Designing a minibinder for a Desulfatibacillum phasin

The target is a phasin protein from Desulfatibacillum: MGNANQLNPQVNNALGVARDFTMCAKVVMVEGQGKAYQSAAQSVAIAVQDATDYLRNISTAAATAQGVAMAKILENVAEAGDYEPVFDKAKSMVEAAATLLTTVGNNGKTALSGFEPGNS

The starting binder is: SELDRAIRNMIRLKAEFEKGAGLDFEEAKRLIREIIEILKEQDSPQFKEMEELFRLLLRIVERQ

Computed backbone of the complex, before any changes:
């Protein structure tokens, strides 16, 4: 920082050439690493968003089916056993979607750690 | 999107049951069939689990 702005012409020229060469190579590498990280972060964000949307949609479907089943049971409690498979599948679907979101989040964290410049 | 349409139909069906207006099971069966057809047309793994859930529900409701 300090000697970039003031120097005699020969020293400034030599430092300028060395700085320009070093800065071009360093900027290209840092910019490439930054673009790779940004691209990876965007991909992870999209994957997490998709998994979140999937969980929300699965939860809506599960709640709807359970609601219909509950309405039937409330009209005739003797039928409660007949609807057990509906509640079991709905629960299993929601649990699987929640696990998927956790897995996507964990995999995304791991993938981003591989692209962080200077700290990994 | 077609998924959004299916989800809105699910929400509408759920809201009817929650309001305590009395369940019209012939209308509920019709709506469930419509949801199944929308989900089937998407031919997507995301919709396959939902389709299976509603097919299971319909089979049990139809025995009533």
């Amino acid at each position: 920082m300090g000697n970039a702005n003031q120097l005699n012409p020969q020293v400034n020229n030599a430092l300028g050439v060395a700085r320009d060469f070093t800065m071009c190579a360093k900027v290209v590498m840092v910019e490439g690493q930054g673009k790779a990280y940004q691209s990876a972060a965007q991909s992870v964000a999209i994957a997490v968003q998709d998994a979140t949307d999937y969980l929300r949609n699965i939860s809506t479907a599960a709640a709807t089916a359970q609601g219909v089943a509950m309405a039937k049971i409330l009209e005739n409690v003797a039928e409660a056993g007949d609807y057990e498979p509906v509640f079991d599948k709905a629960k299993s679907m929601v649990e699987a979607a929640a696990t998927l979101l956790t897995t996507v989040g964990n995999n995304g964290k791991t993938a981003l750690s591989g692209f962080e410049p200077g700290n990994s | 999107s077609e998924l959004d349409r299916a989800i809105r139909n699910m929400i509408r069906l759920k809201a009817e049951f929650e309001k305590g207006a009395g369940l019209d099971f012939e209308e509920a069966k019709r709506l469930i069939r419509e949801i199944i057809e929308i989900l089937k047309e998407q031919d997507s793994p995301q919709f396959k689990e939902m389709e299976e859930l509603f097919r299971l529900l319909l089979r049990i409701v139809e025995r009533q």

All structures and binding outcomes here are computed predictions, with no measurements behind them.

What happens when the starting binder takes I11V and L53Q? Predicted affinity falls sharply, and no reliable pose emerges. I11 only grazes the target, whereas L53, on helix 3, rests against the target's A65, K89, A90 and M93. A polar amide probably suits that largely nonpolar patch poorly.

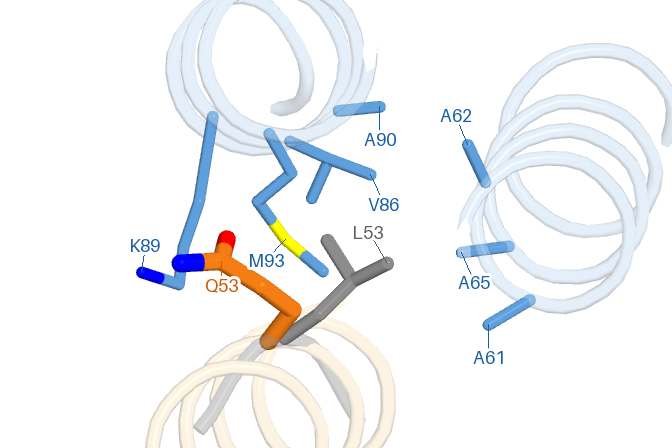
L53Q overlaid on the earlier pose near target A65, K89, A90 and M93, with the old side chain gray, the new one orange and target residues blue. These views use one predicted model apiece and draw its polar contacts as dashes; the discussion ignores those that don't recur across predictions.

How do L23H and V61K fare? Predicted affinity falls. In the binder's loop, H23 trades contact with target A71 for a hydrogen bond to E75. On helix 3, K61 leaves target Y83 and lies against K72, where like charges may repel.

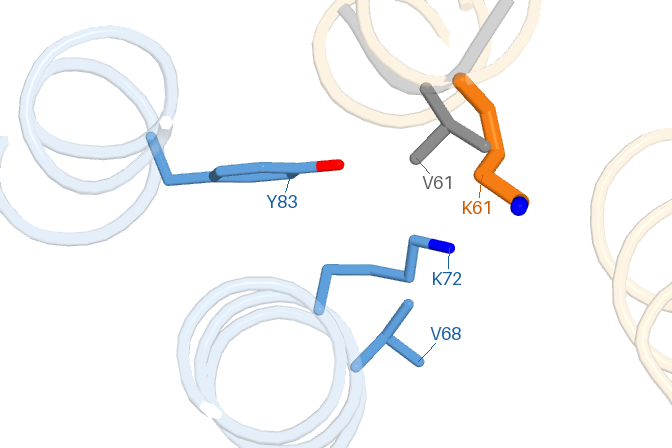
V61K with target V68, K72 and Y83.

What about F17L with F25W? Predicted affinity rises, and this becomes the working design. On helix 1, L17 keeps target G67 and exchanges A71 for V68. On helix 2, W25 retains target K72 and E75, adds V68 and A71, and hydrogen-bonds to E75. Tryptophan's broad ring and NH donor plausibly suit this mixed surface, though either substitution could be responsible.

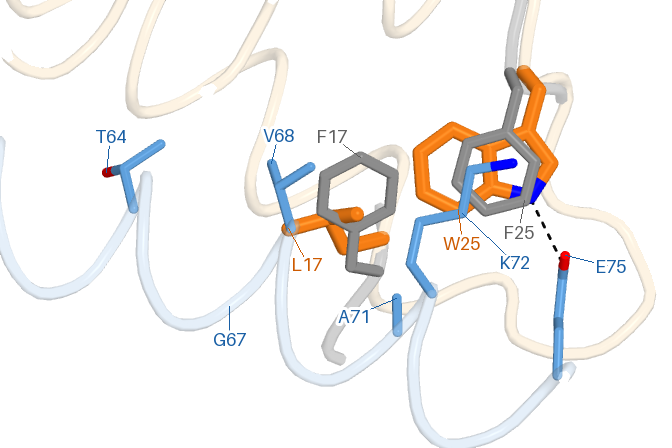
F25W and F17L with target G67, V68, A71, K72 and E75.

What do M10T and W25Y do to the working design? They bring a steep fall in predicted affinity. The shorter T10 touches target T60 and T64 but loses A61. Y25 preserves the hydrogen bond to target E75 while giving up V68 and A71, suggesting that this bond cannot make up for thinner nonpolar packing.

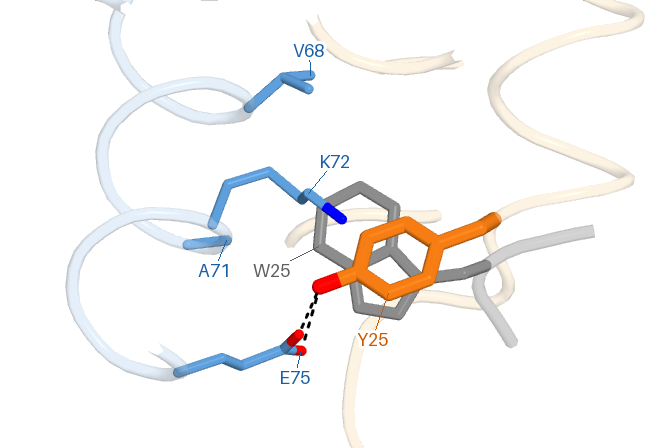
W25Y with target V68, A71, K72 and E75.

How does helix 1 respond to I7Y and L13F? Predicted affinity drops a long way. I7 lies against target N57 and T60, but Y7 only brushes N57. F13 meets target T64 and V68 just as leucine does, so the contacts explain little of so large a loss.

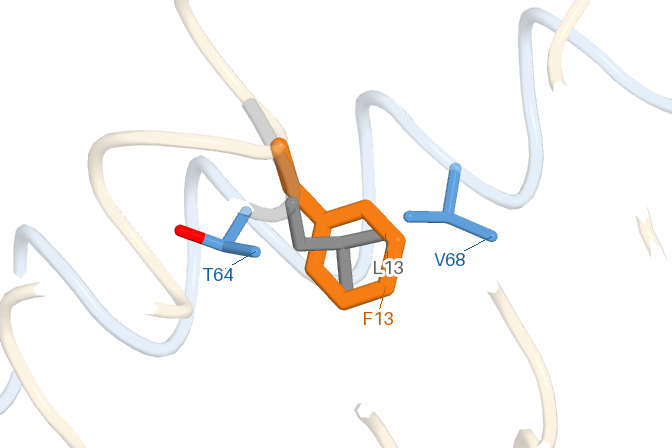
L13F with target T64 and V68.

What follows from W25D and V61F? The modelled affinity declines. D25 forms a salt bridge with target K72, but sits near the negative E75 and lacks tryptophan's packing surface, which may outweigh the new pairing. F61 keeps target K72 and trades Y83 for V68.

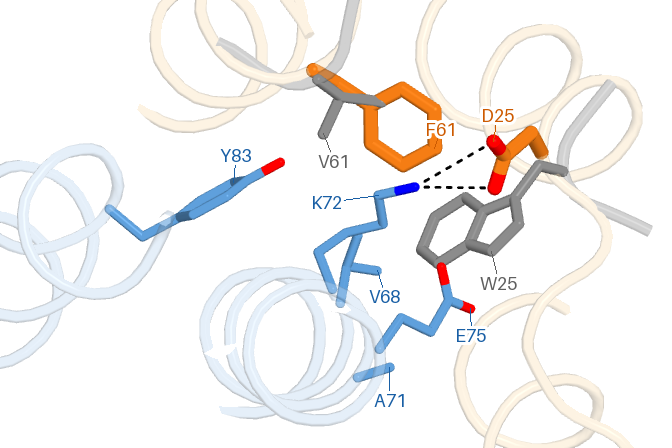
W25D and V61F with target V68, A71, K72, E75 and Y83.

What if I7Y is paired with Q46K? Predicted affinity falls. Y7 touches target T60 but loses N57. On helix 3, K46 stays against target Y54 and adds a backbone hydrogen bond. Both designs with Y7 lose ground, hinting that compact isoleucine fits better.

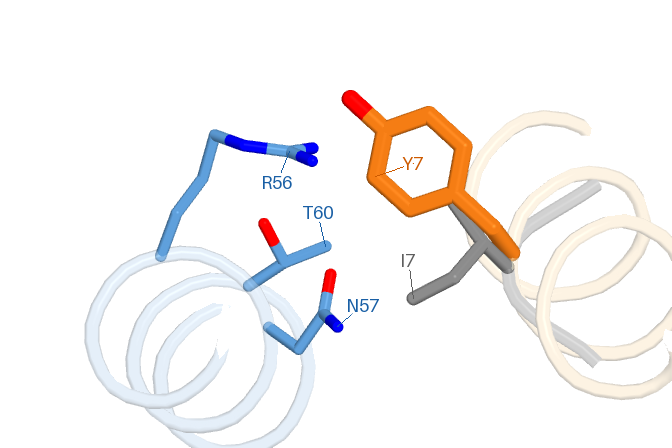
I7Y with target R56, N57 and T60.

Where do K14R and L17F lead? They lower predicted affinity. On helix 1, R14 adds target A63 to its contact with T64, and F17 adds A71 to G67 and V68. Elsewhere, binder L56 loses target K89. The contacts offer no clear explanation, and touching more residues does not guarantee a better prediction.

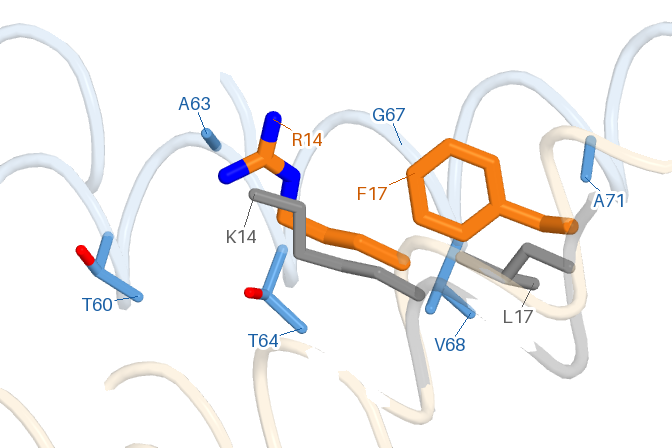
L17F and K14R with target A63, T64, G67, V68 and A71.

What is the effect of L56D and L57W on helix 3? Predicted affinity plunges, leaving no dependable pose. L56 normally covers target P85, V86 and K89, while L57 nestles among A65, V68, Y83 and V86. Aspartate may be costly to bury there, and tryptophan may be too bulky.

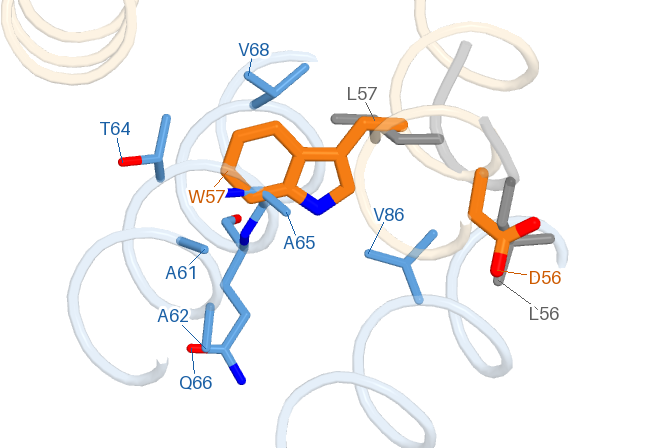
L57W and L56D overlaid on the earlier pose near target A65, V68 and V86.

How about K14Q with L53G? Predicted affinity falls heavily, and the binder's placement becomes uncertain. K14 ordinarily leans on target T64. Glycine removes the side chain that meets target A65, K89, A90 and M93, and tends to destabilize helices. Like L53Q, it suggests that this position needs nonpolar bulk.

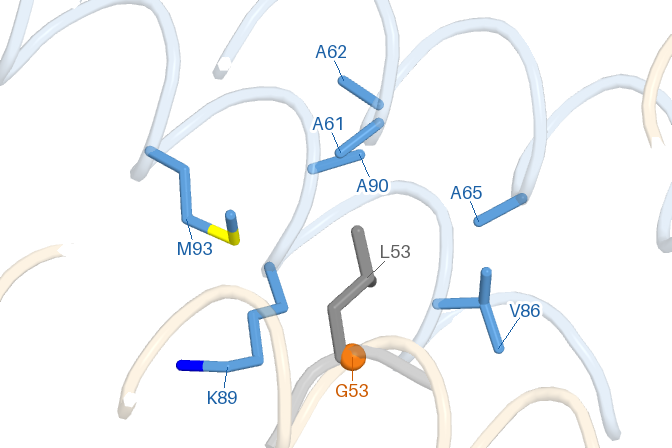
L53G overlaid on the earlier pose near target A65, K89, A90 and M93.

What comes of K14R with E49P? Predicted affinity rises, and both substitutions join the working design. R14 touches target T64 as lysine does. P49 keeps target M93 but gives up glutamate's salt bridge to K89, while binder F47 gains target Y54 and binder L56 loses K89. Proline may adjust the start of helix 3, though its contribution is not isolated.

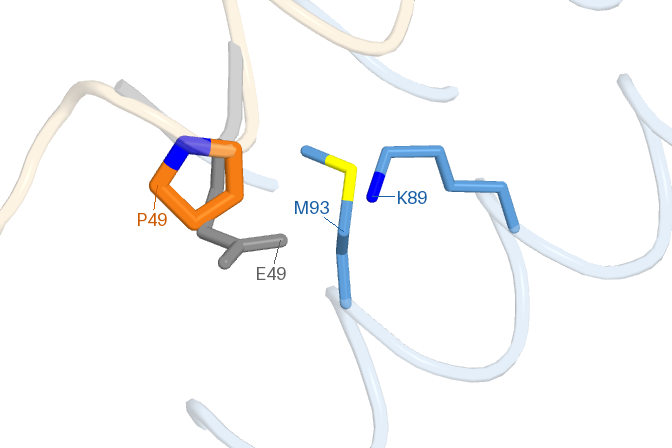
E49P with target K89 and M93.

What happens with I32F and L57F? There is a large fall in predicted affinity and no trustworthy pose. I32, on helix 2, and L57 both touch target V68 in the working design, so larger, rigid rings may crowd that region.

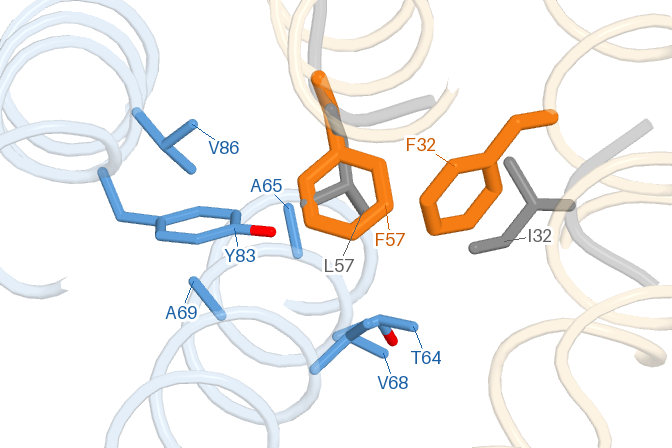
L57F and I32F with target A65, V68, Y83 and V86.

What do Q46E and R63M change? Predicted affinity holds about level, and the working design stays. E46 keeps the backbone hydrogen bond to target Y54 and also rests against it. Near the end of helix 3, R63 only skims target D82 and M63 makes no lasting contact, so little seems at stake.

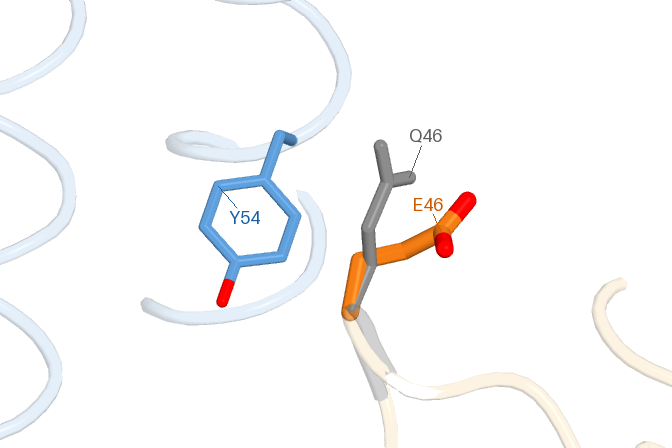
Q46E with target Y54.

And R14A together with L57F? Predicted affinity tumbles, with no reliable pose. Alanine shortens the side chain that meets target T64, and phenylalanine enlarges the one among A65, V68, Y83 and V86. Both designs with F57 fare similarly, which casts suspicion on the ring without isolating it.

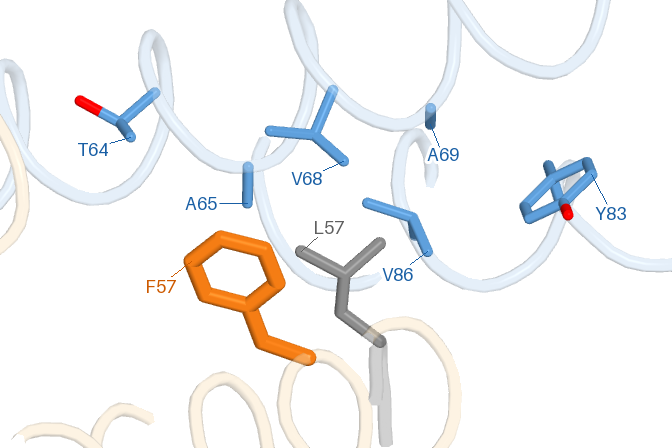
L57F with target A65, V68, Y83 and V86.

How do L23W and R63I compare? Predicted affinity goes down. Neither new side chain holds onto the target, replacing faint contacts with its A71 and D82. Binder I32 also loses target V68, and binder V61 loses K72, so the cost may be indirect.

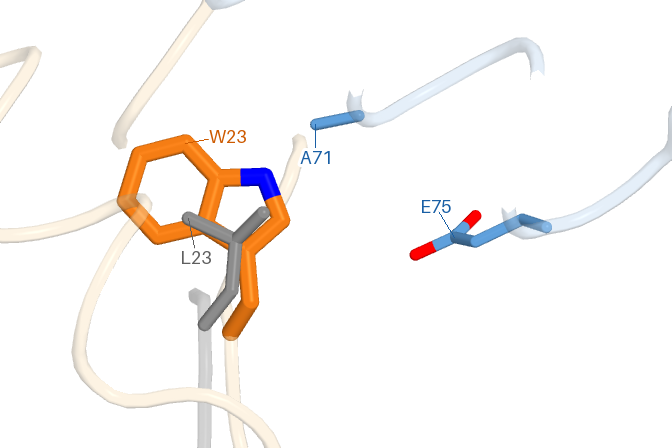
L23W with target A71 and E75.

What results from L13E and L57V? Predicted affinity falls drastically, and the pose is unresolved. Glutamate brings charge to where L13 covers target T64 and V68. Valine, shorter and less suited to helices than leucine, may underfill the space among target A65, V68, Y83 and V86.

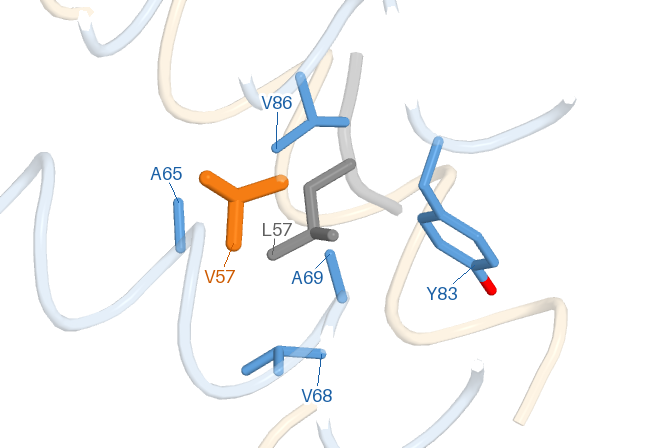
L57V overlaid on the earlier pose near target A65, V68, Y83 and V86.

What if R14K and W25F restore the starting residues at those positions? Predicted affinity falls. K14 touches target A63 and T64. F25 keeps target A71, K72 and E75, but loses V68 and cannot donate the hydrogen bond to E75. This fits a preference for tryptophan, although lysine may contribute to the loss.

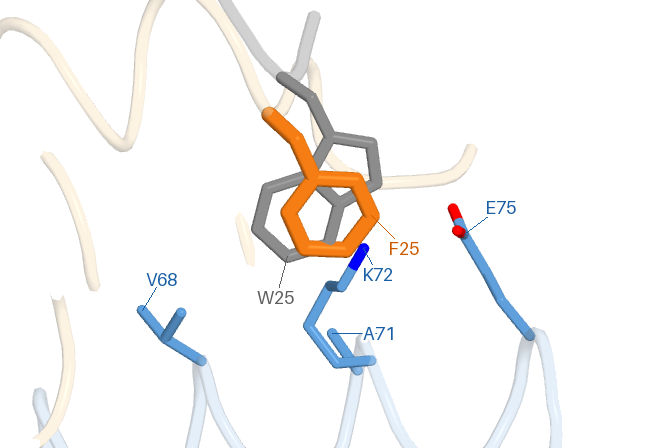
W25F with target V68, A71, K72 and E75.

What do L13Q and I60F bring? The fall in predicted affinity is severe, and no convincing pose remains. Glutamine, though uncharged, is still polar for a site against target T64 and V68. On helix 3, phenylalanine may not fit where I60 meets target D82 and Y83.

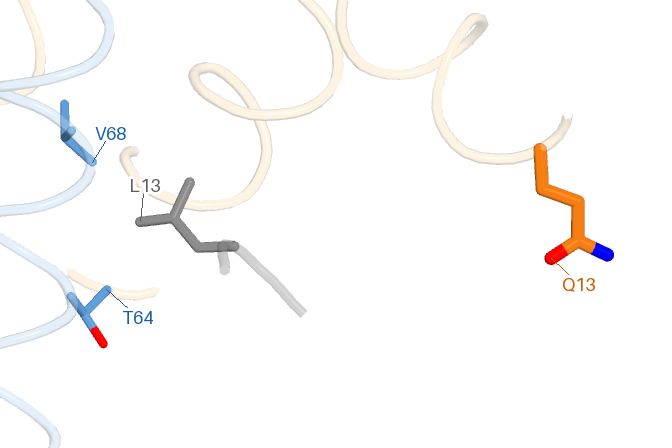
L13Q overlaid on the earlier pose near target T64 and V68.

How does the binder respond to L17K and Q46M? Predicted affinity falls far. K17 keeps target G67 but loses V68, and binder I32 loses V68 too. M46 retains the backbone hydrogen bond to target Y54, so charge beside the nonpolar V68 patch seems the likelier cause.

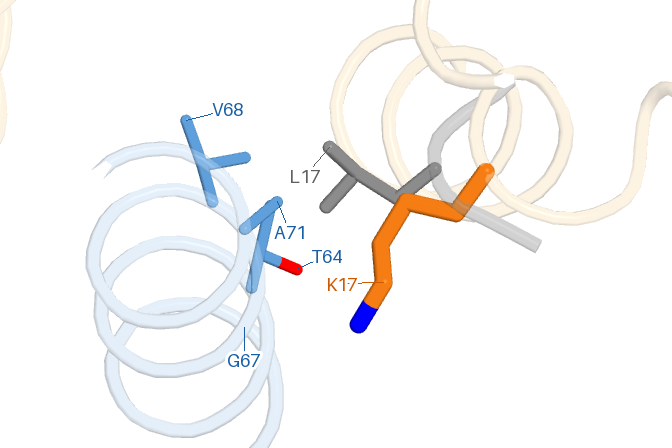
L17K with target T64, G67, V68 and A71.

The best design overall carries K14R, F17L, F25W and E49P, with a confidently modelled interface and much higher predicted affinity than the start: SELDRAIRNMIRLRAELEKGAGLDWEEAKRLIREIIEILKEQDSPQFKPMEELFRLLLRIVERQ

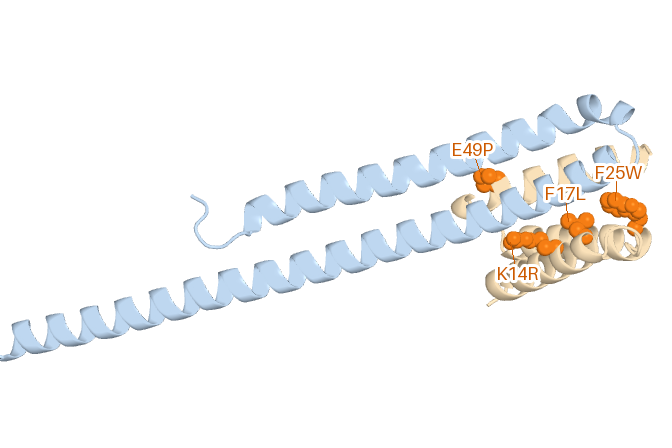
The final complex, with the target pale blue, the binder pale orange and side chains that differ from the start as orange spheres.

The predictions favor close nonpolar packing on the target's helical face around A61, T64, A65, V68, Y83, V86 and M93. Binder helix 3 supplies M50, L53, F54, L56, L57 and I60, while helix 1 supplies I7, M10, L13 and L17. Leucine looks best suited to binder positions 13, 53 and 57, where every replacement tried accompanies a large predicted loss, although substitutions always come in pairs.

At binder position 25, the predictions favor tryptophan, which covers target V68 and A71 while hydrogen-bonding to E75. They also favor the pairing of binder R14 and P49, with binder E52 retaining a salt bridge to target K89. Binder positions 46 and 63 appear more tolerant. The predictions argue against polar or charged side chains on the nonpolar patches, larger rings where leucine or isoleucine already fits, shortening the central side chains, and placing like charges beside target K72 or E75.